# Nanobody variants against ribosomal protein bS20

The target was small ribosomal subunit protein bS20, from unclassified bacteria.

Target sequence: MPHHKSCKKRLITAKKRNERNRQNRAMMRSRIKNYRTNVEQMSAEDKAEAVSSMYSLIDSQARKGLMPRSRASRLKARMAAAAAK

Starting nanobody, numbered sequentially along the chain: EVQLVESGGGVVQPGGSLRLSCAASGFTLSDYIMYWYRQAAGIERELIAMIFDDGIIAYVDSVKGRFTISRDNSENTMYLQMNSLRAEDTGLYYCAAIGPGSSRRHPPFYWGQGTLVTVSS

This is the structural model for those sequences.
């Protein structure tokens, strides 16, 4: 059984995936923090653009399997609520 | 050609009700994030309610429990049911649309012309 070659390939693939996931989580934290810090002070037009952009980003994360659908739904609701302040 | 037309505004006594309509043409309303705004004299326009393409709804605290946003996809129209109206609800009411799925680029931002709501004793 030639398991040693597929184990090495699987380890390298897992390492690349982990690096991308870490970068993605850092990007998401940064975007959410920037949104929460700035949205309340935006004009009505800028608020609508900001919440639309965050909503699209969160939906993209859920479609790619990078976030559970339930977490994405709760996060979208929080983004909408923050724009409503 | 994209167009939003508000209607249903009028004069009403405190505690009264009005139903605003926002008829859309040139696009499918349910593909967009839809917004209600209002503007009182001397104040900047404020966002008051939104309904997302997936049906998530949010309201500002000042209207929560009194206003209800909805849509009828067969008529390509969004509604705002306004109950328990107060003098501070007086203003020009606008609907707006922004396309979902847009990146950081500014998506098309469409406005109606507004419908006037006056709440007076």
């Amino acid at each position: 059984m030639p398991h040693h070659k597929s184990c090495k390939k699987r380890l390298i693939t897992a390492k690349k995936r982990n690096e991308r996931n870490r970068q993605n989580r850092a990007m998401m934290r940064s975007r959410i923090k920037n949104y929460r810090t700035n949205v309340e002070q935006m004009s009505a037009e800028d608020k609508a653009e900001a919440v639309s952009s965050m909503y699209s980003l969160i939906d993209s994360q859920a479609r790619k399997g990078l976030m559970p659908r339930s977490r994405a739904s709760r996060l979208k609701a929080r983004m909408a609520a923050a724009a409503a302040k | 050609e994209v167009q939003l037309v508000e209607s249903g505004g009028g004069v009403v006594q405190p505690g009264g009700s009005l139903r605003l309509s926002c008829a859309a043409s040139g696009f499918t309303l349910s593909d967009y994030i839809m917004y209600w705004y209002r503007q009182a004299a001397g104040i900047e326009r404020e966002l008051i309610a939104m309904i997302f393409d997936d049906g998530i709804i949010a309201y500002v605290d000042s209207v929560k429990g009194r206003f209800t946003i909805s849509r009828d996809n067969s008529e390509n129209t969004m509604y705002l049911q306004m109950n328990s109206l107060r003098a501070e609800d007086t203003g020009l009411y606008y609907c707006a649309a922004i396309g979902p799925g847009s990146s950081r680029r500014h998506p098309p931002f469409y406005w109606g012309q507004g419908t006037l709501v006056t709440v007076s004793s």

All structures and binding effects described here were computed rather than measured.

## 1. Phe52Ile

Predicted engagement of the target intensified with Phe52Ile, in the binder's CDR2. Phenylalanine had rested against the target's Val51, Tyr55 and Ala80, whereas isoleucine kept only Tyr55. Binder Tyr35 also lost contact with Val51, and binder Asp54 lost its hydrogen bond and packing with Tyr55. These losses did not explain the gain, though a smaller hydrophobic side chain may have fitted more easily. The change was carried forward.

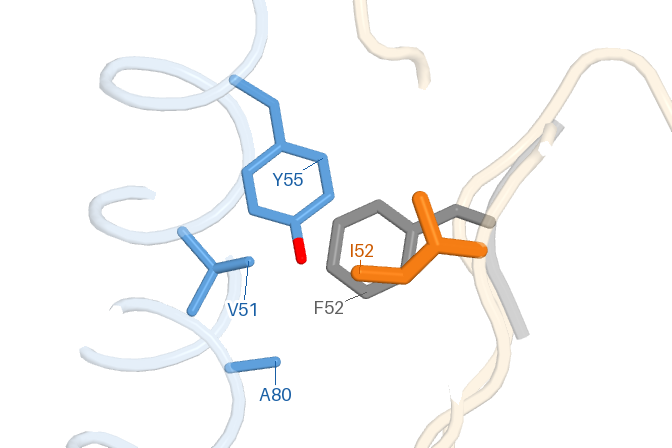
Phe52Ile, with the old side chain in gray, the new one in orange, and target Val51, Tyr55 and Ala80 in blue. Dashes in these pictures mark polar contacts in a single prediction; only those that persist from model to model count as bonds in the text.

## 2. Ile52Leu

Under Ile52Leu, computed affinity went down relative to the best design so far. Both isomers lay against target Tyr55, so the contacts did not distinguish them. Isoleucine branches closer to the backbone than leucine, and that shape may have suited the space beside the ring better. Ile52 stayed.

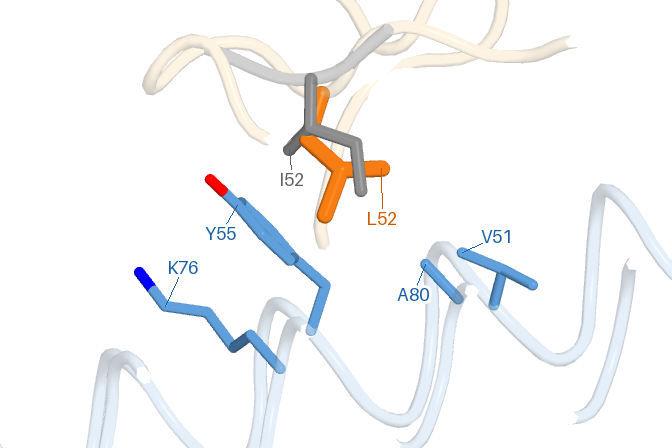
Ile52Leu with target Val51, Tyr55, Lys76 and Ala80.

## 3. Ile33Met

With Ile33Met in place in CDR1, modelled binding stayed about level. Isoleucine had touched the target's Val51, Ser52 and Tyr55. Methionine kept Ser52 and Tyr55 but not Val51, while binder Phe109 gained contact with target Glu49. The loss and gain may have offset each other, and the change was not adopted.

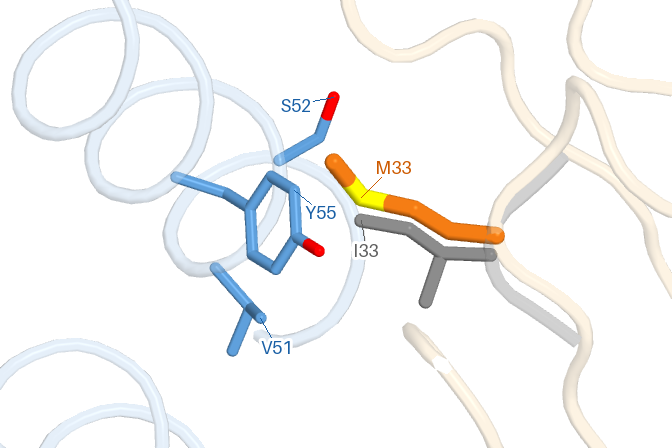
Ile33Met with target Val51, Ser52 and Tyr55.

## 4. His106Phe

Predicted affinity following His106Phe, in CDR3, turned out far lower. Histidine had formed a hydrogen bond to target Glu49, and the variant could not be placed reliably on the target. Phenylalanine offers a ring but no side-chain donor, so it probably left the carboxylate without a polar partner. His106 was retained.

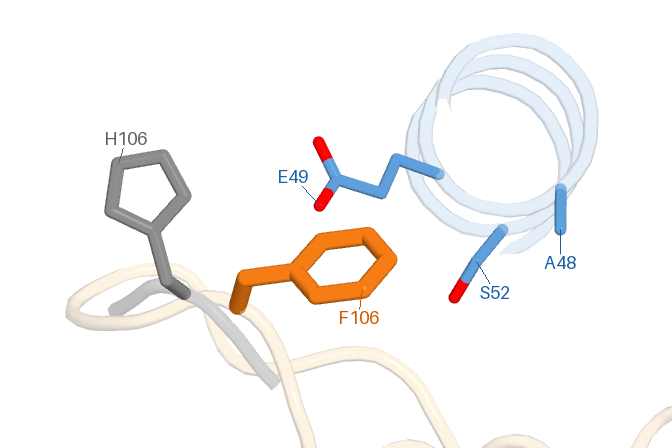
His106Phe with target Ala48, Glu49 and Ser52.

## 5. Met50Ser

The Met50Ser variant was expected to bind far less avidly than the best design so far. This CDR2 methionine had reached the target's Val51 and Ala80, and with serine no dependable bound arrangement emerged. A short, polar side chain was presumably unable to cover that nonpolar patch. Met50 stayed.

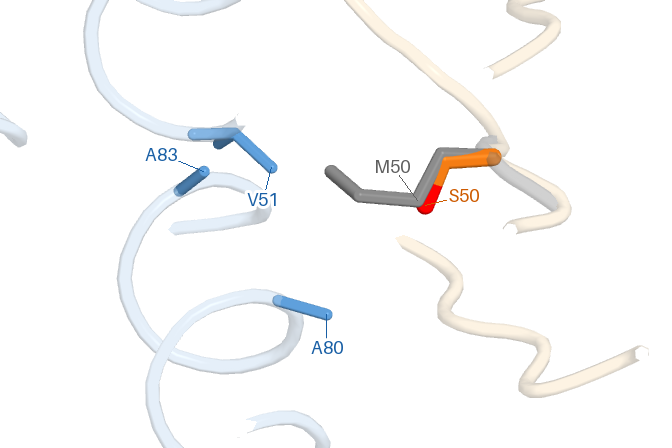
Met50Ser, laid onto the earlier design's pose, with target Val51, Ala80 and Ala83.

## 6. Phe109Leu

Modelled engagement of the target by the Phe109Leu variant intensified. At this CDR3 position, leucine met target Glu45 and Ala48 just as phenylalanine had. The unchanged partners left the gain unexplained, although they suggested that a compact aliphatic group could cover this part of the helix without an aromatic ring. The change was carried forward alongside Ile52.

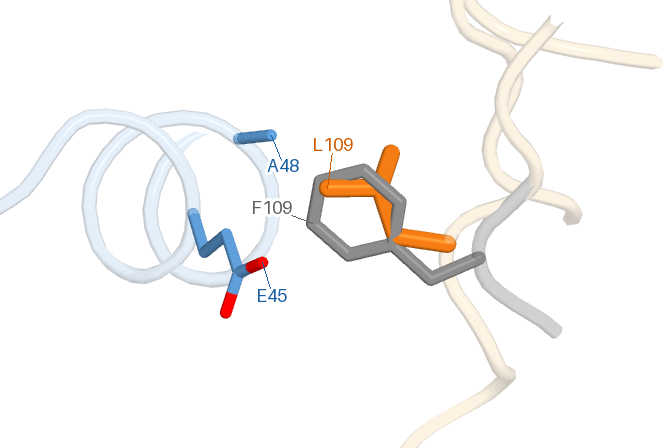
Phe109Leu with target Glu45 and Ala48.

## 7. Ala58Leu

Under Ala58Leu, in CDR2, predicted affinity went down sharply. The binder's alanine had sat against target Ala80, whereas the leucine variant had no well-defined position on the target. Contact between alanines lets backbones approach closely, so the extra bulk may have held the surfaces apart. Ala58 was kept.

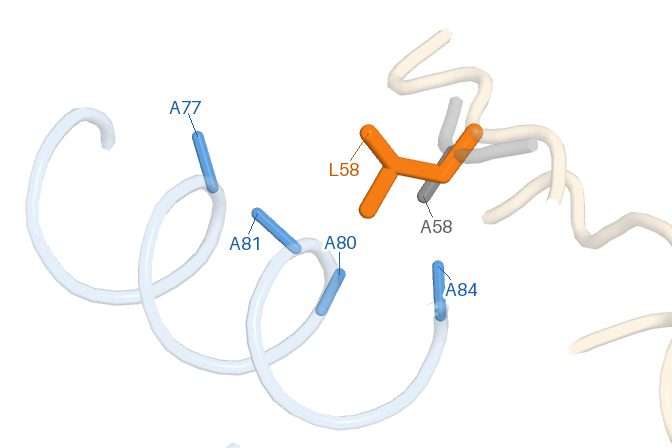
Ala58Leu with target Ala77, Ala80, Ala81 and Ala84.

## 8. Ala58Asn

With Ala58Asn in place, computed binding fell steeply. The structure of the complex became too uncertain to show what replaced the contact with target Ala80. Asparagine is larger than alanine as well as polar, and this alanine-rich stretch of the target probably offered its amide neither room nor good hydrogen-bond partners. Alanine again stayed.

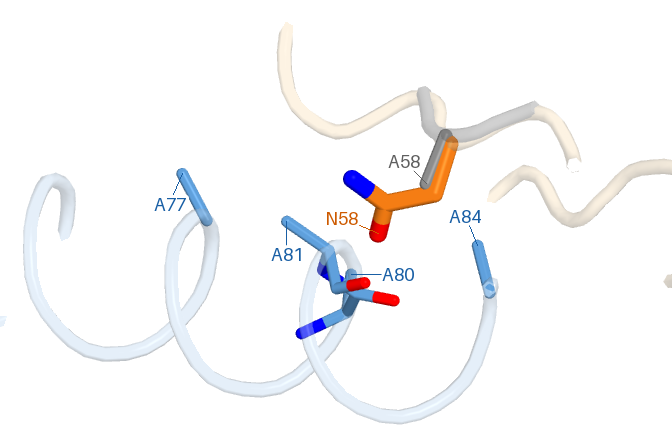
Ala58Asn, laid onto the earlier design's pose, with target Ala77, Ala80, Ala81 and Ala84.

## 9. Asp53Asn

Modelled affinity following Asp53Asn, in CDR2, turned out lower. Aspartate had only grazed target Tyr55, and asparagine made no consistent contact. Elsewhere, binder Ile33 lost target Tyr55, and binder Met50 lost target Val51. The aspartate may therefore have worked indirectly, holding the loop in a shape that supported nearby packing. It was retained.

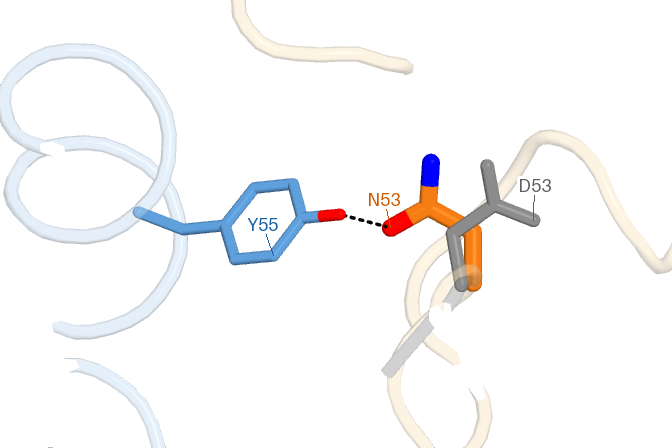
Asp53Asn with target Tyr55.

## 10. Ile56Ser

The Ile56Ser variant was predicted to bind much less avidly than the best design so far. In CDR2, isoleucine had leaned against target Lys76 and Ala77, while serine yielded no trustworthy model of the complex. Lysine has a long hydrocarbon stem beneath its charge, and serine was probably too small and polar to cover it. Ile56 stayed.

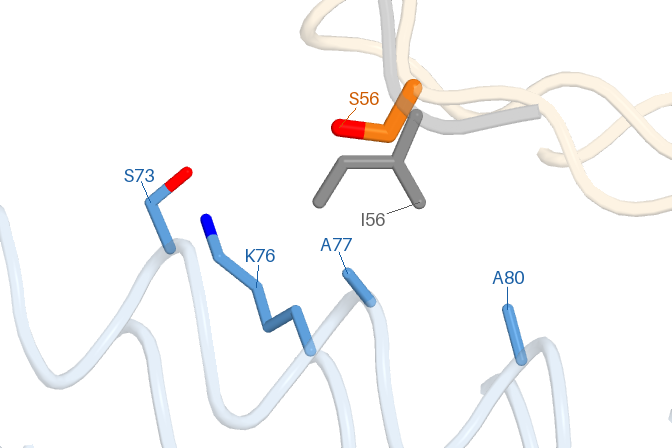
Ile56Ser, laid onto the earlier design's pose, with target Ser73, Lys76, Ala77 and Ala80.

## 11. Ile52Val

Computed engagement of the target by the Ile52Val variant waned greatly. Valine still touched target Tyr55, so the contacts alone did not account for the drop. It shares isoleucine's branching but is a carbon shorter. Since phenylalanine and leucine had also fared worse than isoleucine, the site seemed sensitive to both volume and shape. Ile52 was kept.

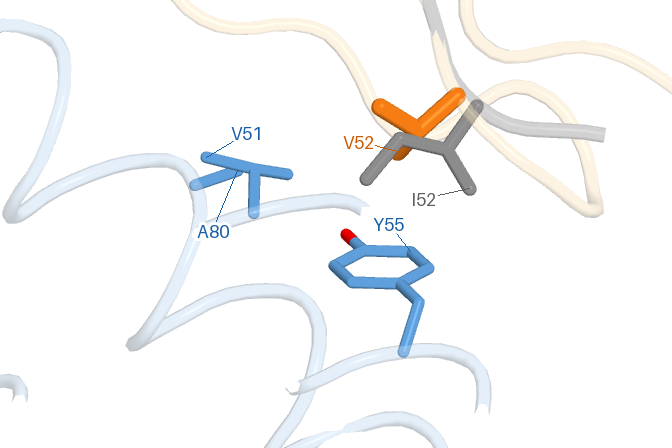
Ile52Val with target Val51, Tyr55 and Ala80.

## 12. Ala58Lys

Under Ala58Lys, expected affinity went down a long way. Alanine's contact with target Ala80 gave way to a complex whose geometry could not be assigned with confidence. A positive charge near target Lys76 may have been unwelcome, but size was the simpler inference, because nonpolar, polar and charged replacements had all fared badly. The change was dropped.

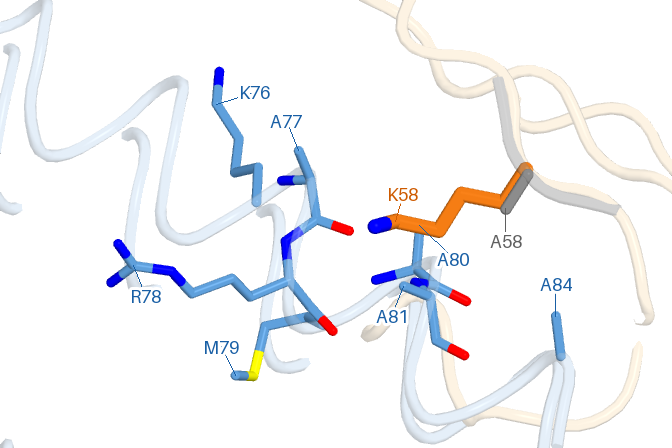
Ala58Lys, laid onto the earlier design's pose, with target residues including Lys76, Ala77, Ala80 and Ala84.

## 13. Asp54Glu

With Asp54Glu in place in CDR2, predicted binding stayed roughly level. Aspartate had formed a salt bridge with target Lys76, whereas the longer glutamate found no lasting partner. The bridge apparently contributed little, as often happens when water competes for charged groups. The best design so far kept Asp54.

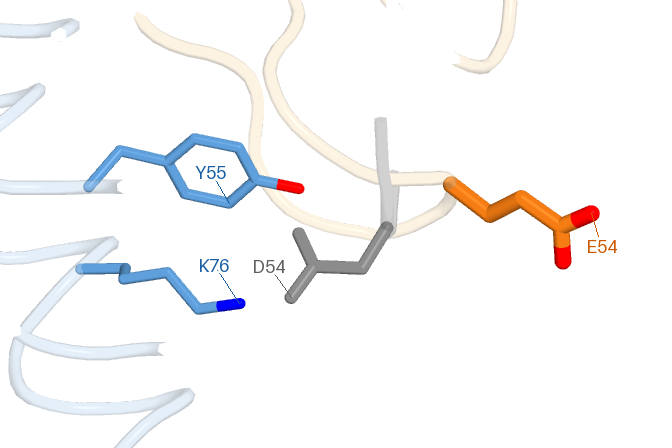
Asp54Glu with target Tyr55 and Lys76.

## 14. Pro100Glu

Computed affinity following Pro100Glu, in CDR3, turned out lower. Proline had lightly brushed target Ser52 and Ser56. Glutamate brushed Ser56 and Arg63 without forming a salt bridge, and binder Met50 lost contact with target Val51. Proline restricts the backbone, so replacing it may have loosened the loop for little electrostatic return. Pro100 stayed.

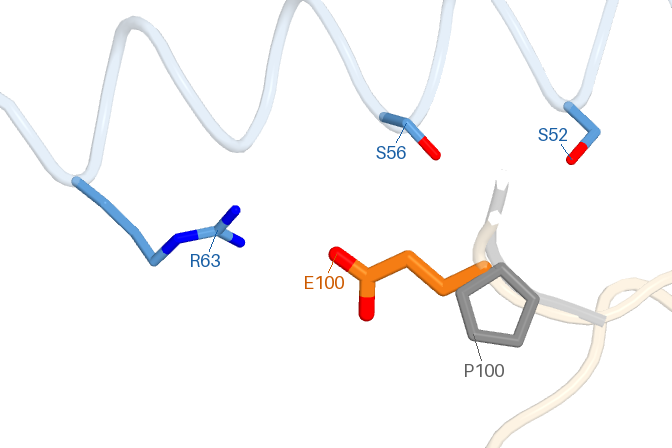
Pro100Glu with target Ser52, Ser56 and Arg63.

## 15. Ile33Leu

The Ile33Leu variant was expected to bind more avidly than the best design so far. Leucine preserved this CDR1 position's contacts with target Val51, Ser52 and Tyr55, so no new partner explained the gain. Moving the branch outward may have refined the fit while keeping Val51, which methionine had lost. Leu33 was carried forward with Ile52 and Leu109.

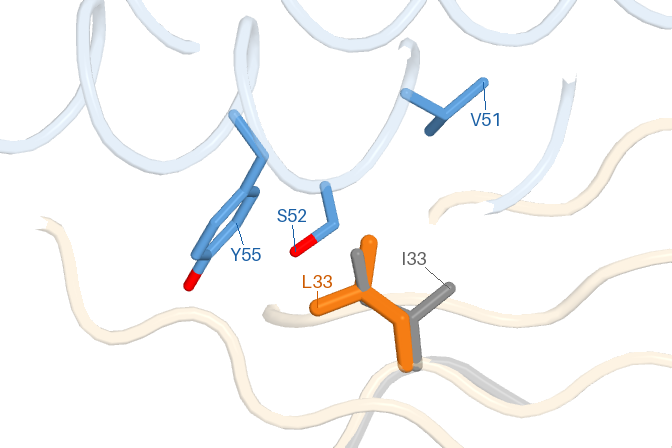
Ile33Leu with target Val51, Ser52 and Tyr55.

## 16. Ile56Met

Predicted engagement of the target by the Ile56Met variant waned sharply. Methionine kept target Lys76 and Ala77 and added Ser73, while the backbone of binder Gly101 gained a hydrogen bond to target Ser52. The added contacts gave no reason for the decline. Taken with the serine result, it suggested a need for isoleucine's compact, branched bulk. Ile56 was retained.

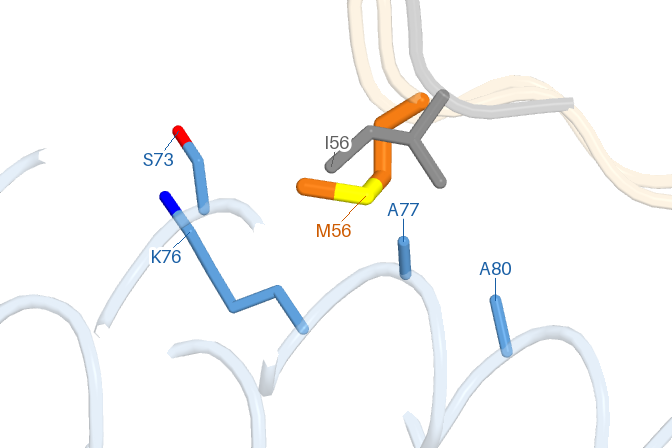
Ile56Met with target Ser73, Lys76 and Ala77.

## 17. Gly99Asp

Under Gly99Asp, in CDR3, modelled affinity went up. Glycine had made a backbone hydrogen bond to target Ser52, whereas aspartate only skimmed that residue. Direct contacts did not explain the improvement, though replacing a flexible glycine may have steadied the loop. The change was kept.

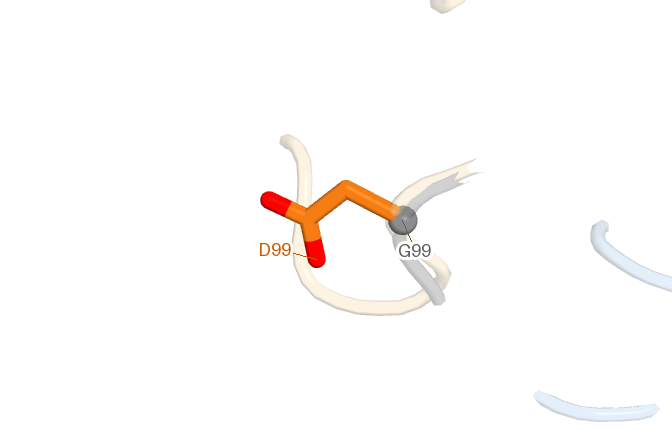
Gly99Asp, with no target residue close enough to be drawn.

## What the predictions favored

The best design overall combined Ile33Leu, Phe52Ile, Gly99Asp and Phe109Leu. It was predicted to bind far better than the start, and its interface was modelled with confidence.

Final sequence: EVQLVESGGGVVQPGGSLRLSCAASGFTLSDYLMYWYRQAAGIERELIAMIIDDGIIAYVDSVKGRFTISRDNSENTMYLQMNSLRAEDTGLYYCAAIDPGSSRRHPPLYWGQGTLVTVSS

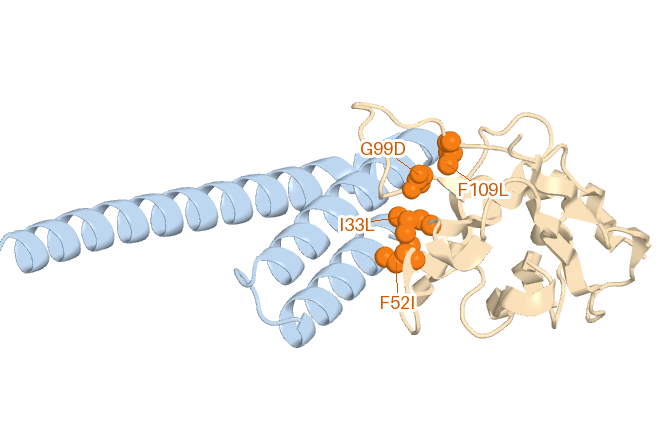
The whole final complex, with the target in pale blue, the binder in pale orange, and side chains that differ from the start as orange spheres.

The predictions favored closely fitted aliphatic side chains against the target's helices. Binder Leu33 and Ile52 covered target Val51 and Tyr55, with a different isomer preferred at each position. Binder Met50 supplied nonpolar reach to Val51 and Ala80, Ile56 supplied branched bulk against Lys76 and Ala77, and position 58 did best with a small alanine opposite Ala80. At binder position 109, leucine was preferred to phenylalanine against Glu45 and Ala48.

Among polar contacts, the predictions favored a hydrogen-bond donor for target Glu49, supplied by binder His106. Binder Tyr35 and Tyr37 hydrogen-bonded to the target backbone at Ala48 and Ala44, respectively, though neither was varied. In the binder's loops, Asp53, Asp99 and Pro100 were preferred, possibly for their effects on shape. In the final design, Pro100 also lay against target Tyr55 and made a backbone hydrogen bond to Ser56.

The changes to avoid, according to these predictions, were enlarging binder position 58, placing serine at 50 or 56, removing the donor at 106, and replacing isoleucine at 52 or 56, even with the similar hydrophobic residues tried there.